The target is small nuclear ribonucleoprotein Sm D2 from amniotes, a core protein of the spliceosome.

Target sequence: MSLLNKPKSEMTPEELQKREKEEFNMGPLSVLTQSVKNNTQVLINCRNNKKLLGRVKAFDRHCNMVLENVKEMWTEVPKSGKGKKKSKPVNKDRYISKMFLRGDSVIVVLRNPLIAGK

Starting minibinder, 79 residues: SARRARALMLLAELLEFLKFYIDMAEIARSSAQLEEYMEERRKGAAYGEELMKDVDDQELIREFRDALEEMDRAVRAKQ

Predicted complex (target, then binder):
């Protein structure tokens, strides 16, 4: 039986430590744990309409994270002042060697499926 | 089944990675970048075909195949 199903108030200190390990290895945070352990990329959709592809160096239970070797991508709609209101979006990117990402900016974190399928 | 649910999730995730690489290919600045992105497309296509054997969501399958074609168009437009 997983410790994730047991109330924390009923746990010994040893059980609490084991539960934290289960949370990071089996719970929703496992994508980030896998990235740190395997030095593999994740794709992150952020609330500011930016996508980040990078490696997770460190993170916490609130999804605050330090990312390395980040490809950041977003789109912009160029302003057309000559009566054209449906300009084609233009992709933009930048490289960020190391960044901190606040967890409250994160919509979803996707693992690299090729590694997950193994 | 658990196998089918896993395949559905993996194919959906693979599609999102492919969409990211389509967007990057459209603004690629070198043949080395394009080659990197096409390698990810080739690996994704091979794995996606394997996953599709266990996926019964026909709209997701169609979206994935359309994305592969879109990737090919984006790369050709840069060559």
């Amino acid at each position: 039986m997983s410790l994730l199903n047991k109330p924390k108030s009923e746990m010994t200190p040893e059980e609490l430590q084991k539960r934290e390990k289960e949370e990071f290895n089996m719970g929703p945070l496992s994508v980030l744990t896998q990235s740190v352990k395997n030095n593999t990329q994740v794709l992150i959709n952020c609330r500011n309409n930016k996508k980040l592809l990078g490696r997770v160096k460190a993170f916490d239970r609130h999804c605050n994270m330090v990312l390395e070797n980040v490809k950041e991508m977003w789109t912009e709609v160029p302003k057309s002042g000559k009566g054209k209101k449906k300009s084609k979006p233009v992709n933009k990117d930048r490289y960020i060697s190391k960044m901190f990402l606040r967890g409250d900016s994160v919509i979803v974190v996707l693992r690299n499926p090729l590694i997950a399928g193994k | 089944s658990a196998r089918r649910a896993r395949a559905l999730m993996l194919l959906a995730e693979l599609l999102e990675f492919l969409k990211f690489y389509i967007d990057m290919a459209e603004i690629a600045r070198s043949s080395a970048q394009l080659e990197e992105y096409m390698e990810e497309r080739r690996k994704g296509a091979a794995y996606g075909e394997e996953l599709m054997k266990d996926v019964d969501d026909q709209e997701l399958i169609r979206e994935f195949r359309d994305a592969l074609e879109e990737m090919d168009r984006a790369v050709r437009a840069k060559q």

The site runs across the target's strands, where Leu43, Leu53, Met73 and Leu110 offer nonpolar surface among polar residues such as Lys71, Asn91, Asp93 and Arg111. It continues onto a helical stretch containing Pro113 and Leu114. The binder meets it with helices 1 and 2 and the loop between them.

All structures and binding outcomes here are computed, and none has been checked by experiment. Each trial compares one replacement in the binder with the reference, the best design so far, beginning with the starting sequence.

## Trial 1

With Phe17→Gln, is binding to the target tightened or loosened?

Prediction: Greatly loosened. Phe17, on helix 1, lies against the target's Leu43, Leu53 and the stretch from Leu110 to Pro113. With glutamine, the binder cannot be placed reliably, probably because a polar amide is a poor match for this largely nonpolar patch.

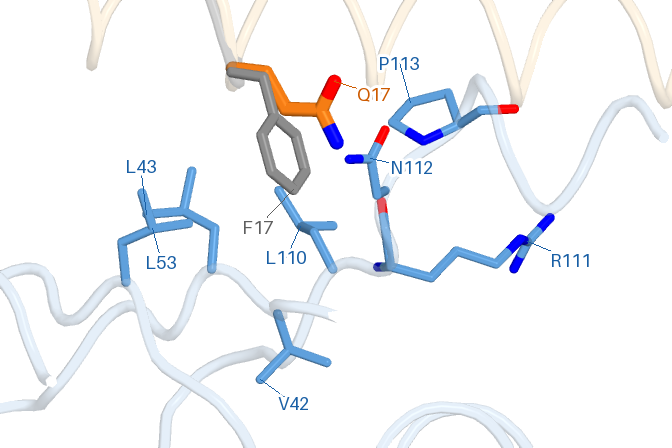
Phe17→Gln overlaid on the reference pose near target Leu43, Leu53 and Leu110, with the old side chain gray, the new one orange and target residues blue. In every panel, a dashed line is a polar contact in that particular model; a bond that most other predictions lack is treated as absent in the text.

## Trial 2

How does Glu16→Lys change binding?

Prediction: It erodes binding severely. Glu16 on helix 1 rests against target Leu110, whereas the lysine variant has no dependable bound arrangement. Reversing the charge may be unfavorable at a site bearing several basic residues.

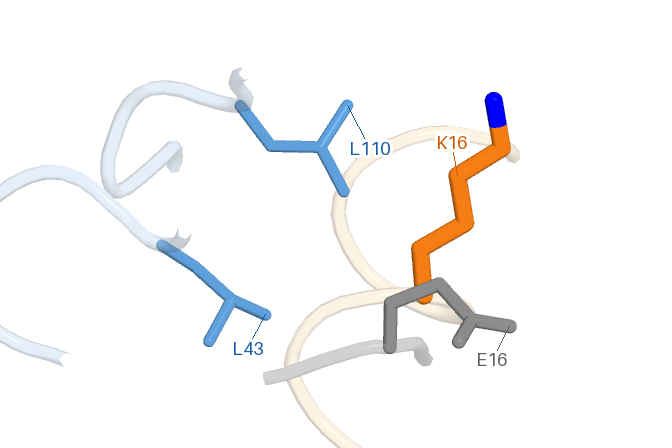
Glu16→Lys with target Leu43 and Leu110.

## Trial 3

Which direction does binding move with Arg29→Lys?

Prediction: It stays about flat. The binder's loop residue Arg29 forms a salt bridge with target Asp93. Lysine keeps the charge but finds no lasting partner, a loss this design seems to tolerate. Arginine stays.

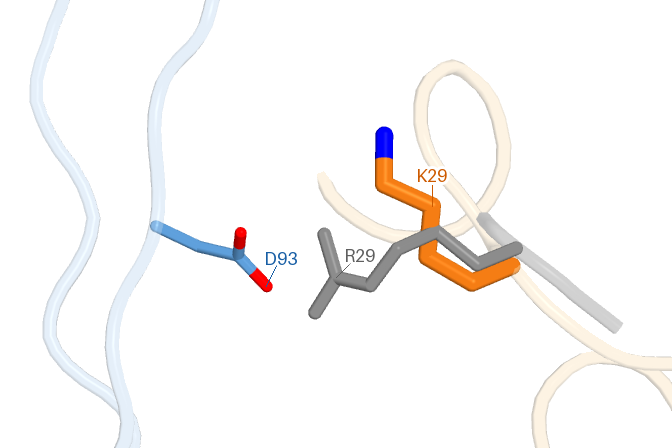
Arg29→Lys with target Asp93.

## Trial 4

Does Leu14→Phe hurt or help binding?

Prediction: It hurts. Leu14 on helix 1 touches target Pro113, and phenylalanine reaches Leu114 as well. Despite that reach, the rigid ring may fit this surface less comfortably.

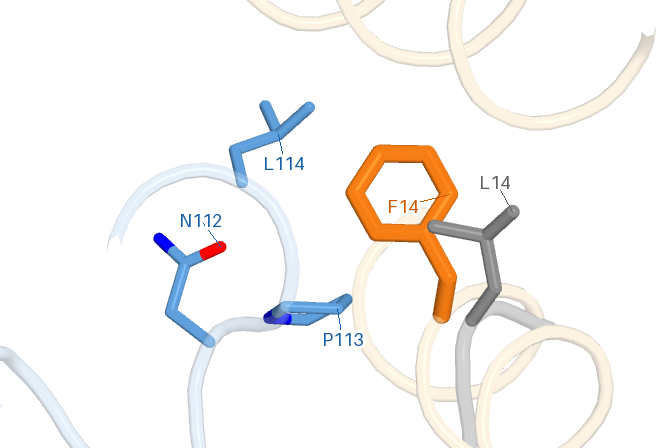
Leu14→Phe with target Asn112, Pro113 and Leu114.

## Trial 5

What is the expected effect of Gly44→Ile?

Prediction: It should greatly enhance binding. Gly44 on helix 2 has no persistent target contact, and isoleucine only grazes target Leu114. Elsewhere, the binder's Glu13, Leu14 and Tyr47 gain packing against target Arg111, Leu114 and Gly117, respectively. Replacing flexible glycine may steady the helix or fill space within the binder, seating these residues better. This variant becomes the reference.

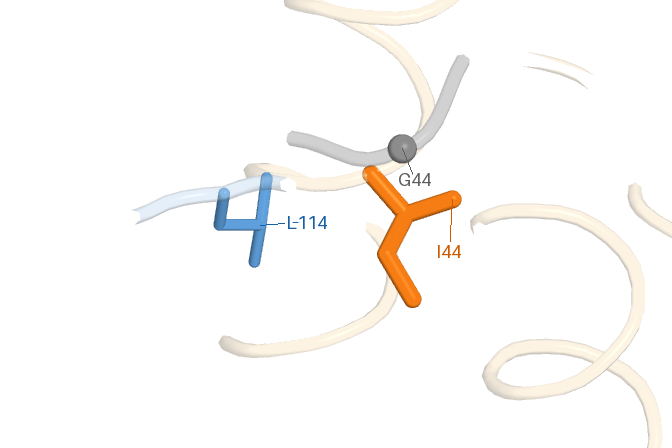
Gly44→Ile with target Leu114.

## Trial 6

With Ile44 now in the binder, does Arg29→Lys tighten or loosen binding?

Prediction: It loosens it sharply. The salt bridge to target Asp93 again disappears with nothing in its place. Arginine's longer reach may matter more in this background, though the contacts do not explain why the same loss is tolerated in trial 3.

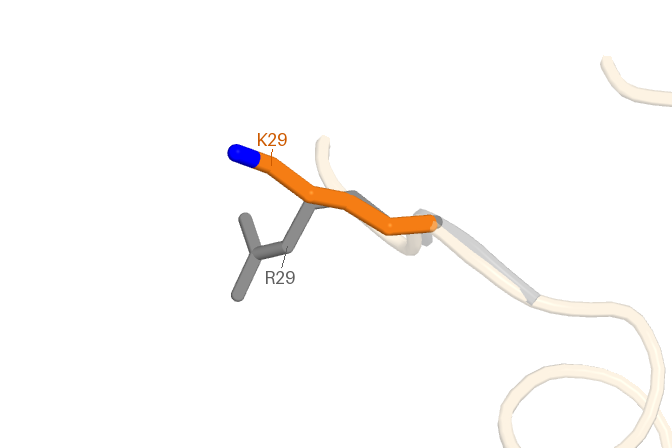
Arg29→Lys, with the reference binder overlaid on the new pose.

## Trial 7

What does Phe17→Met do to binding?

Prediction: It erodes binding badly. The ring's contacts around target Leu43, Leu53 and Leu110 give way to an uncertain placement of the binder. Methionine is nonpolar, so the position seems to need the shape and bulk of the ring as well.

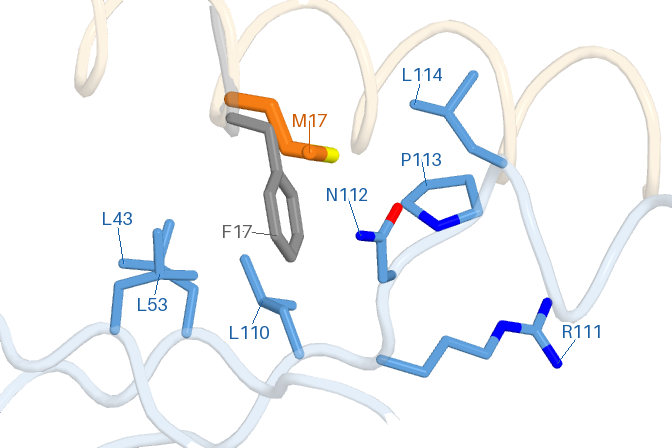
Phe17→Met overlaid on the reference pose near target Leu43, Leu53 and Leu110.

## Trial 8

Which way does binding move with Tyr47→Leu?

Prediction: Steeply downward. Tyr47 on helix 2 covers target Pro113, Leu114 and Gly117 and hydrogen-bonds to the Gly117 backbone. Leucine instead meets target Asn64, with the binder in a different pose. Tyrosine's ring and hydroxyl may help set the binder's orientation.

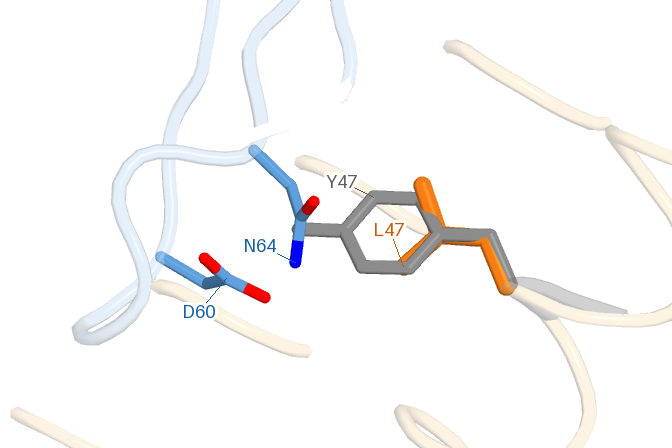
Tyr47→Leu near target Asp60 and Asn64, with the reference binder overlaid on the new pose.

## Trial 9

Does Glu16→Tyr help binding or hurt it?

Prediction: It hurts a great deal. Tyrosine keeps the contact with target Leu110, adds Leu43 and hydrogen-bonds to Asn45. Binder Ile44 settles against target Leu114, while binder Glu13 loses packing against target Arg111. Since lysine also fares poorly here, glutamate's negative charge may be worth more than added contacts.

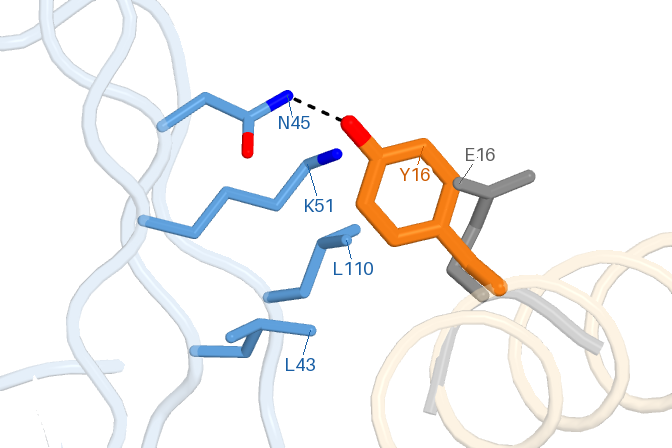
Glu16→Tyr with target Leu43, Asn45, Lys51 and Leu110.

## Trial 10

What effect is expected from Leu14→Ser?

Prediction: Diminished binding. Leucine spans target Pro113 and Leu114, but small, polar serine reaches only Pro113. Binder Leu10 and Glu13 also lose packing against target Pro113 and Arg111, respectively. Together with the phenylalanine result, this suggests a preference for a medium-sized nonpolar side chain.

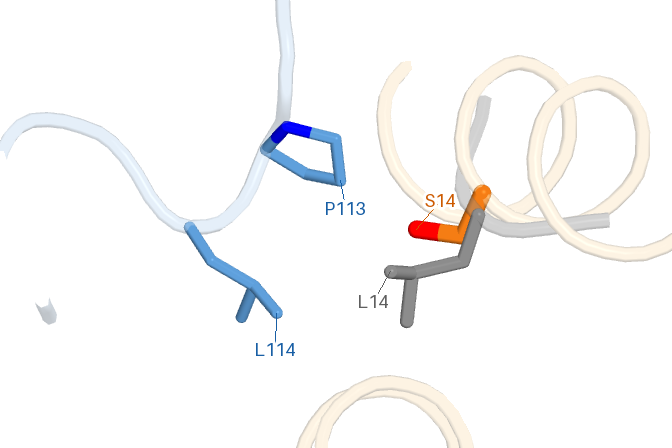
Leu14→Ser with target Pro113 and Leu114.

## Trial 11

With Leu10→Met, is binding tightened or loosened?

Prediction: Seemingly neither. Either nonpolar side chain reaches target Pro113 from helix 1. Packing of binder Glu13 against target Arg111, and of binder Tyr47 against target Gly117, drops away at no evident cost. Leucine stays.

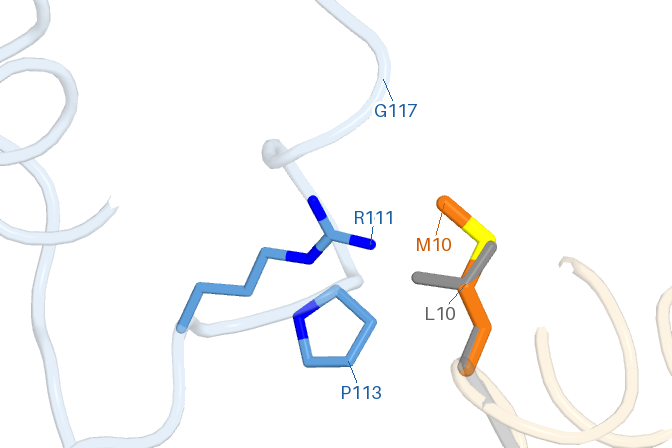
Leu10→Met near target Arg111, Pro113 and Gly117, with the reference binder overlaid on the new pose.

## Trial 12

How does Phe17→Gln change binding now that the binder carries Ile44?

Prediction: It erodes binding severely again. Without the ring against target Leu43, Leu53 and Leu110, no trustworthy complex emerges. Ile44 apparently cannot make up for that loss.

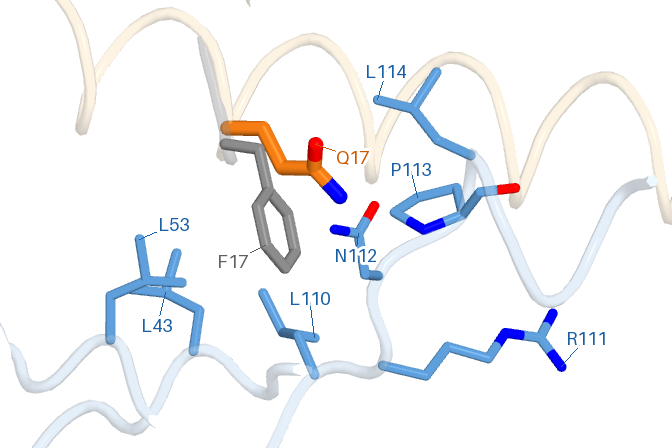
Phe17→Gln overlaid on the reference pose near target Leu43, Leu53, Leu110 and Leu114.

## Trial 13

Which direction does binding move with Glu13→Thr?

Prediction: Upward. Glu13 on helix 1 touches target Arg111 and Pro113, forming a salt bridge with the arginine. Threonine keeps only Pro113, which binder Phe17 stops touching. These losses do not explain the gain, though a compact, uncharged side chain may be easier to bury beside proline. This variant, carrying Thr13 and Ile44, becomes the reference.

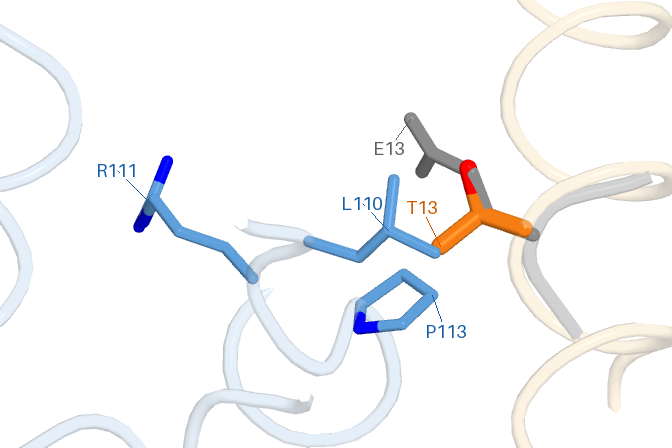
Glu13→Thr with target Leu110, Arg111 and Pro113.

## Trial 14

Does Lys43→Gln hurt or help binding?

Prediction: Neither. Both side chains lean on target Leu114 from helix 2, suggesting that the contact needs no charge. Binder Phe17 regains target Pro113 without clear benefit.

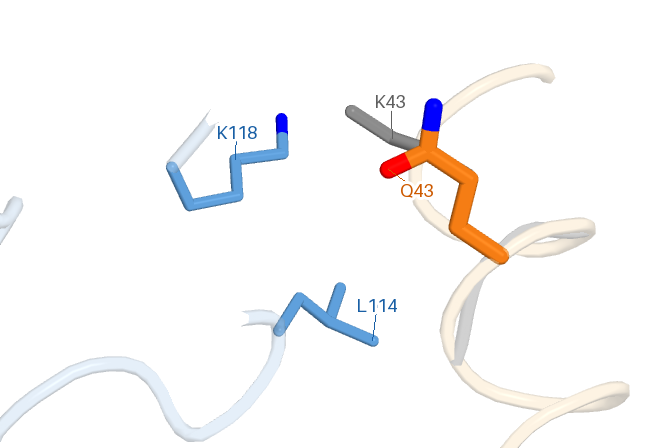
Lys43→Gln with target Leu114 and Lys118.

## Trial 15

What is the expected effect of Met38→Arg?

Prediction: Essentially none. Neither residue at this helix 2 position consistently engages the target, which probably explains why the added charge is tolerated. Here too, binder Phe17 picks up target Pro113.

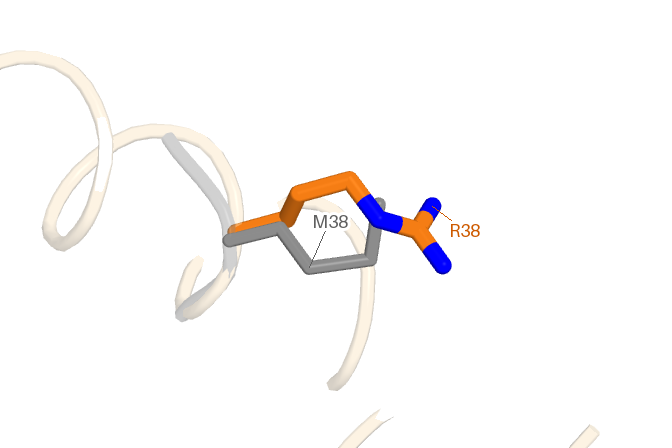
Met38→Arg on the binder.

## Trial 16

With Glu36→His, is binding tighter or looser?

Prediction: Neither, by the look of it. Glu36 on helix 2 forms a salt bridge with target Lys71, while histidine has no regular partner. Binder Phe17 recovers target Pro113. The bridge seems to contribute little.

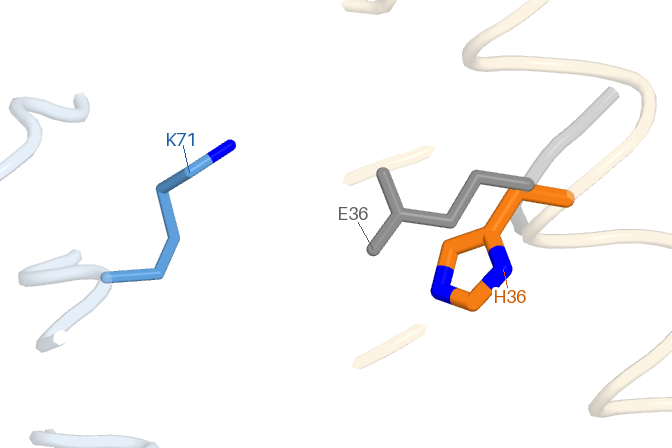
Glu36→His with target Lys71.

## Trial 17

How does Glu36→Asp change binding?

Prediction: It leaves binding much as it is. Aspartate retains the charge but appears too short to hold target Lys71. No other contact is gained, which strengthens the inference that this bridge is dispensable.

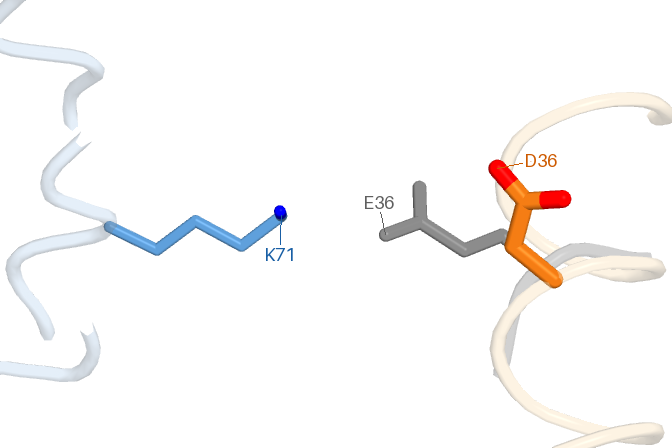
Glu36→Asp with target Lys71.

## Trial 18

Which way does binding move with Asp23→Asn?

Prediction: It stays roughly level. Both residues sit on helix 1 against target Met73 and Asn91, with a backbone hydrogen bond to Asn91. Their shared shape seems to matter more than charge.

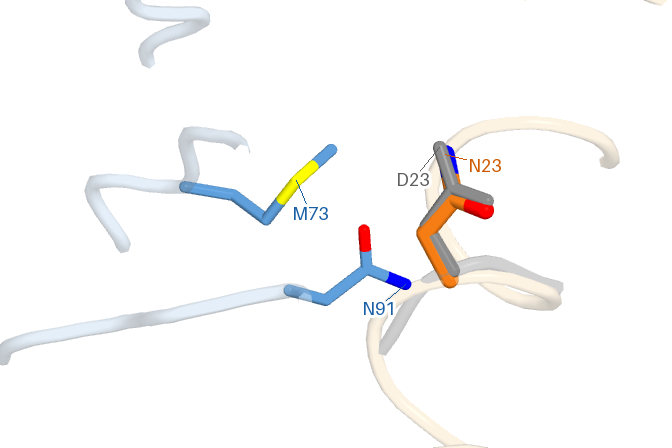
Asp23→Asn with target Met73 and Asn91.

## Trial 19

Does Glu26→Gln hurt or help binding?

Prediction: Neither. Glu26 on helix 1 hydrogen-bonds to target Asn91, and glutamine does too, so a neutral partner appears sufficient. The reference is unchanged.

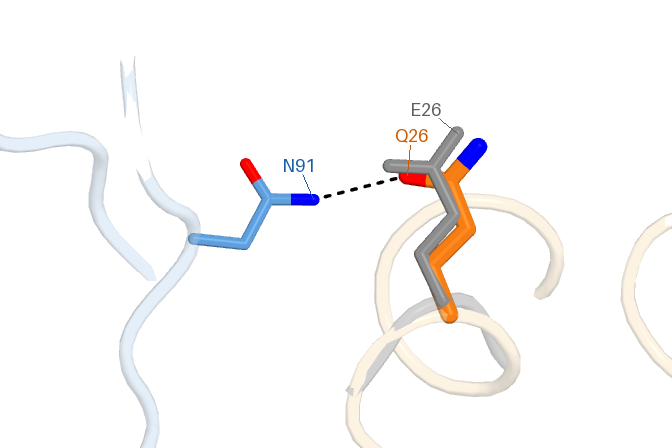
Glu26→Gln with target Asn91.

## What the predictions favor

The best design carries Glu13→Thr/Gly44→Ile and is predicted to bind far better than the start, with a confidently modelled interface.

Its sequence: SARRARALMLLATLLEFLKFYIDMAEIARSSAQLEEYMEERRKIAAYGEELMKDVDDQELIREFRDALEEMDRAVRAKQ

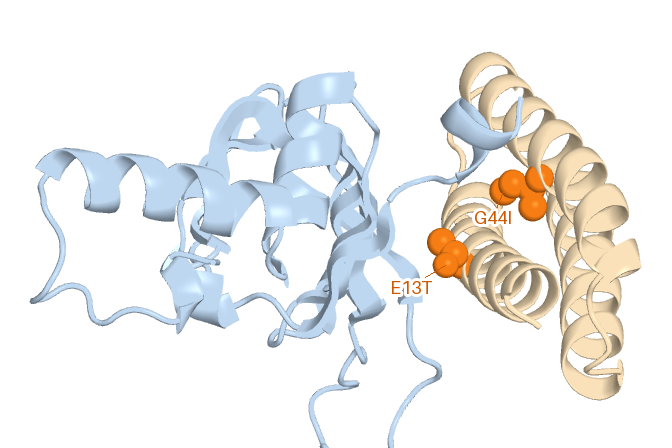
The whole complex, with the target pale blue, the binder pale orange and the Glu13→Thr/Gly44→Ile side chains as orange spheres.

The predictions favor a nonpolar binder face built around aromatic Phe17, set against the target's Leu43, Leu53 and Leu110. Binder Phe20, Tyr21, Met24 and Ile27 extend that face across the strands, though no trial tests them. Around target Pro113 and Leu114, the preferred binder residues are medium-sized leucine at 14, tyrosine at 47, compact threonine at 13 and isoleucine rather than glycine at 44.

Among the binder's charged residues, Glu16 and Arg29 are worth keeping, while positions 23, 26, 36 and 43 each tolerate losing their charge. Position 10 accepts leucine or methionine, and 38 accepts methionine or arginine. The predictions argue against removing the rings at 17 or 47, placing a bulky ring or a small polar residue at 14, using lysine or tyrosine at 16, and pairing Lys29 with Ile44.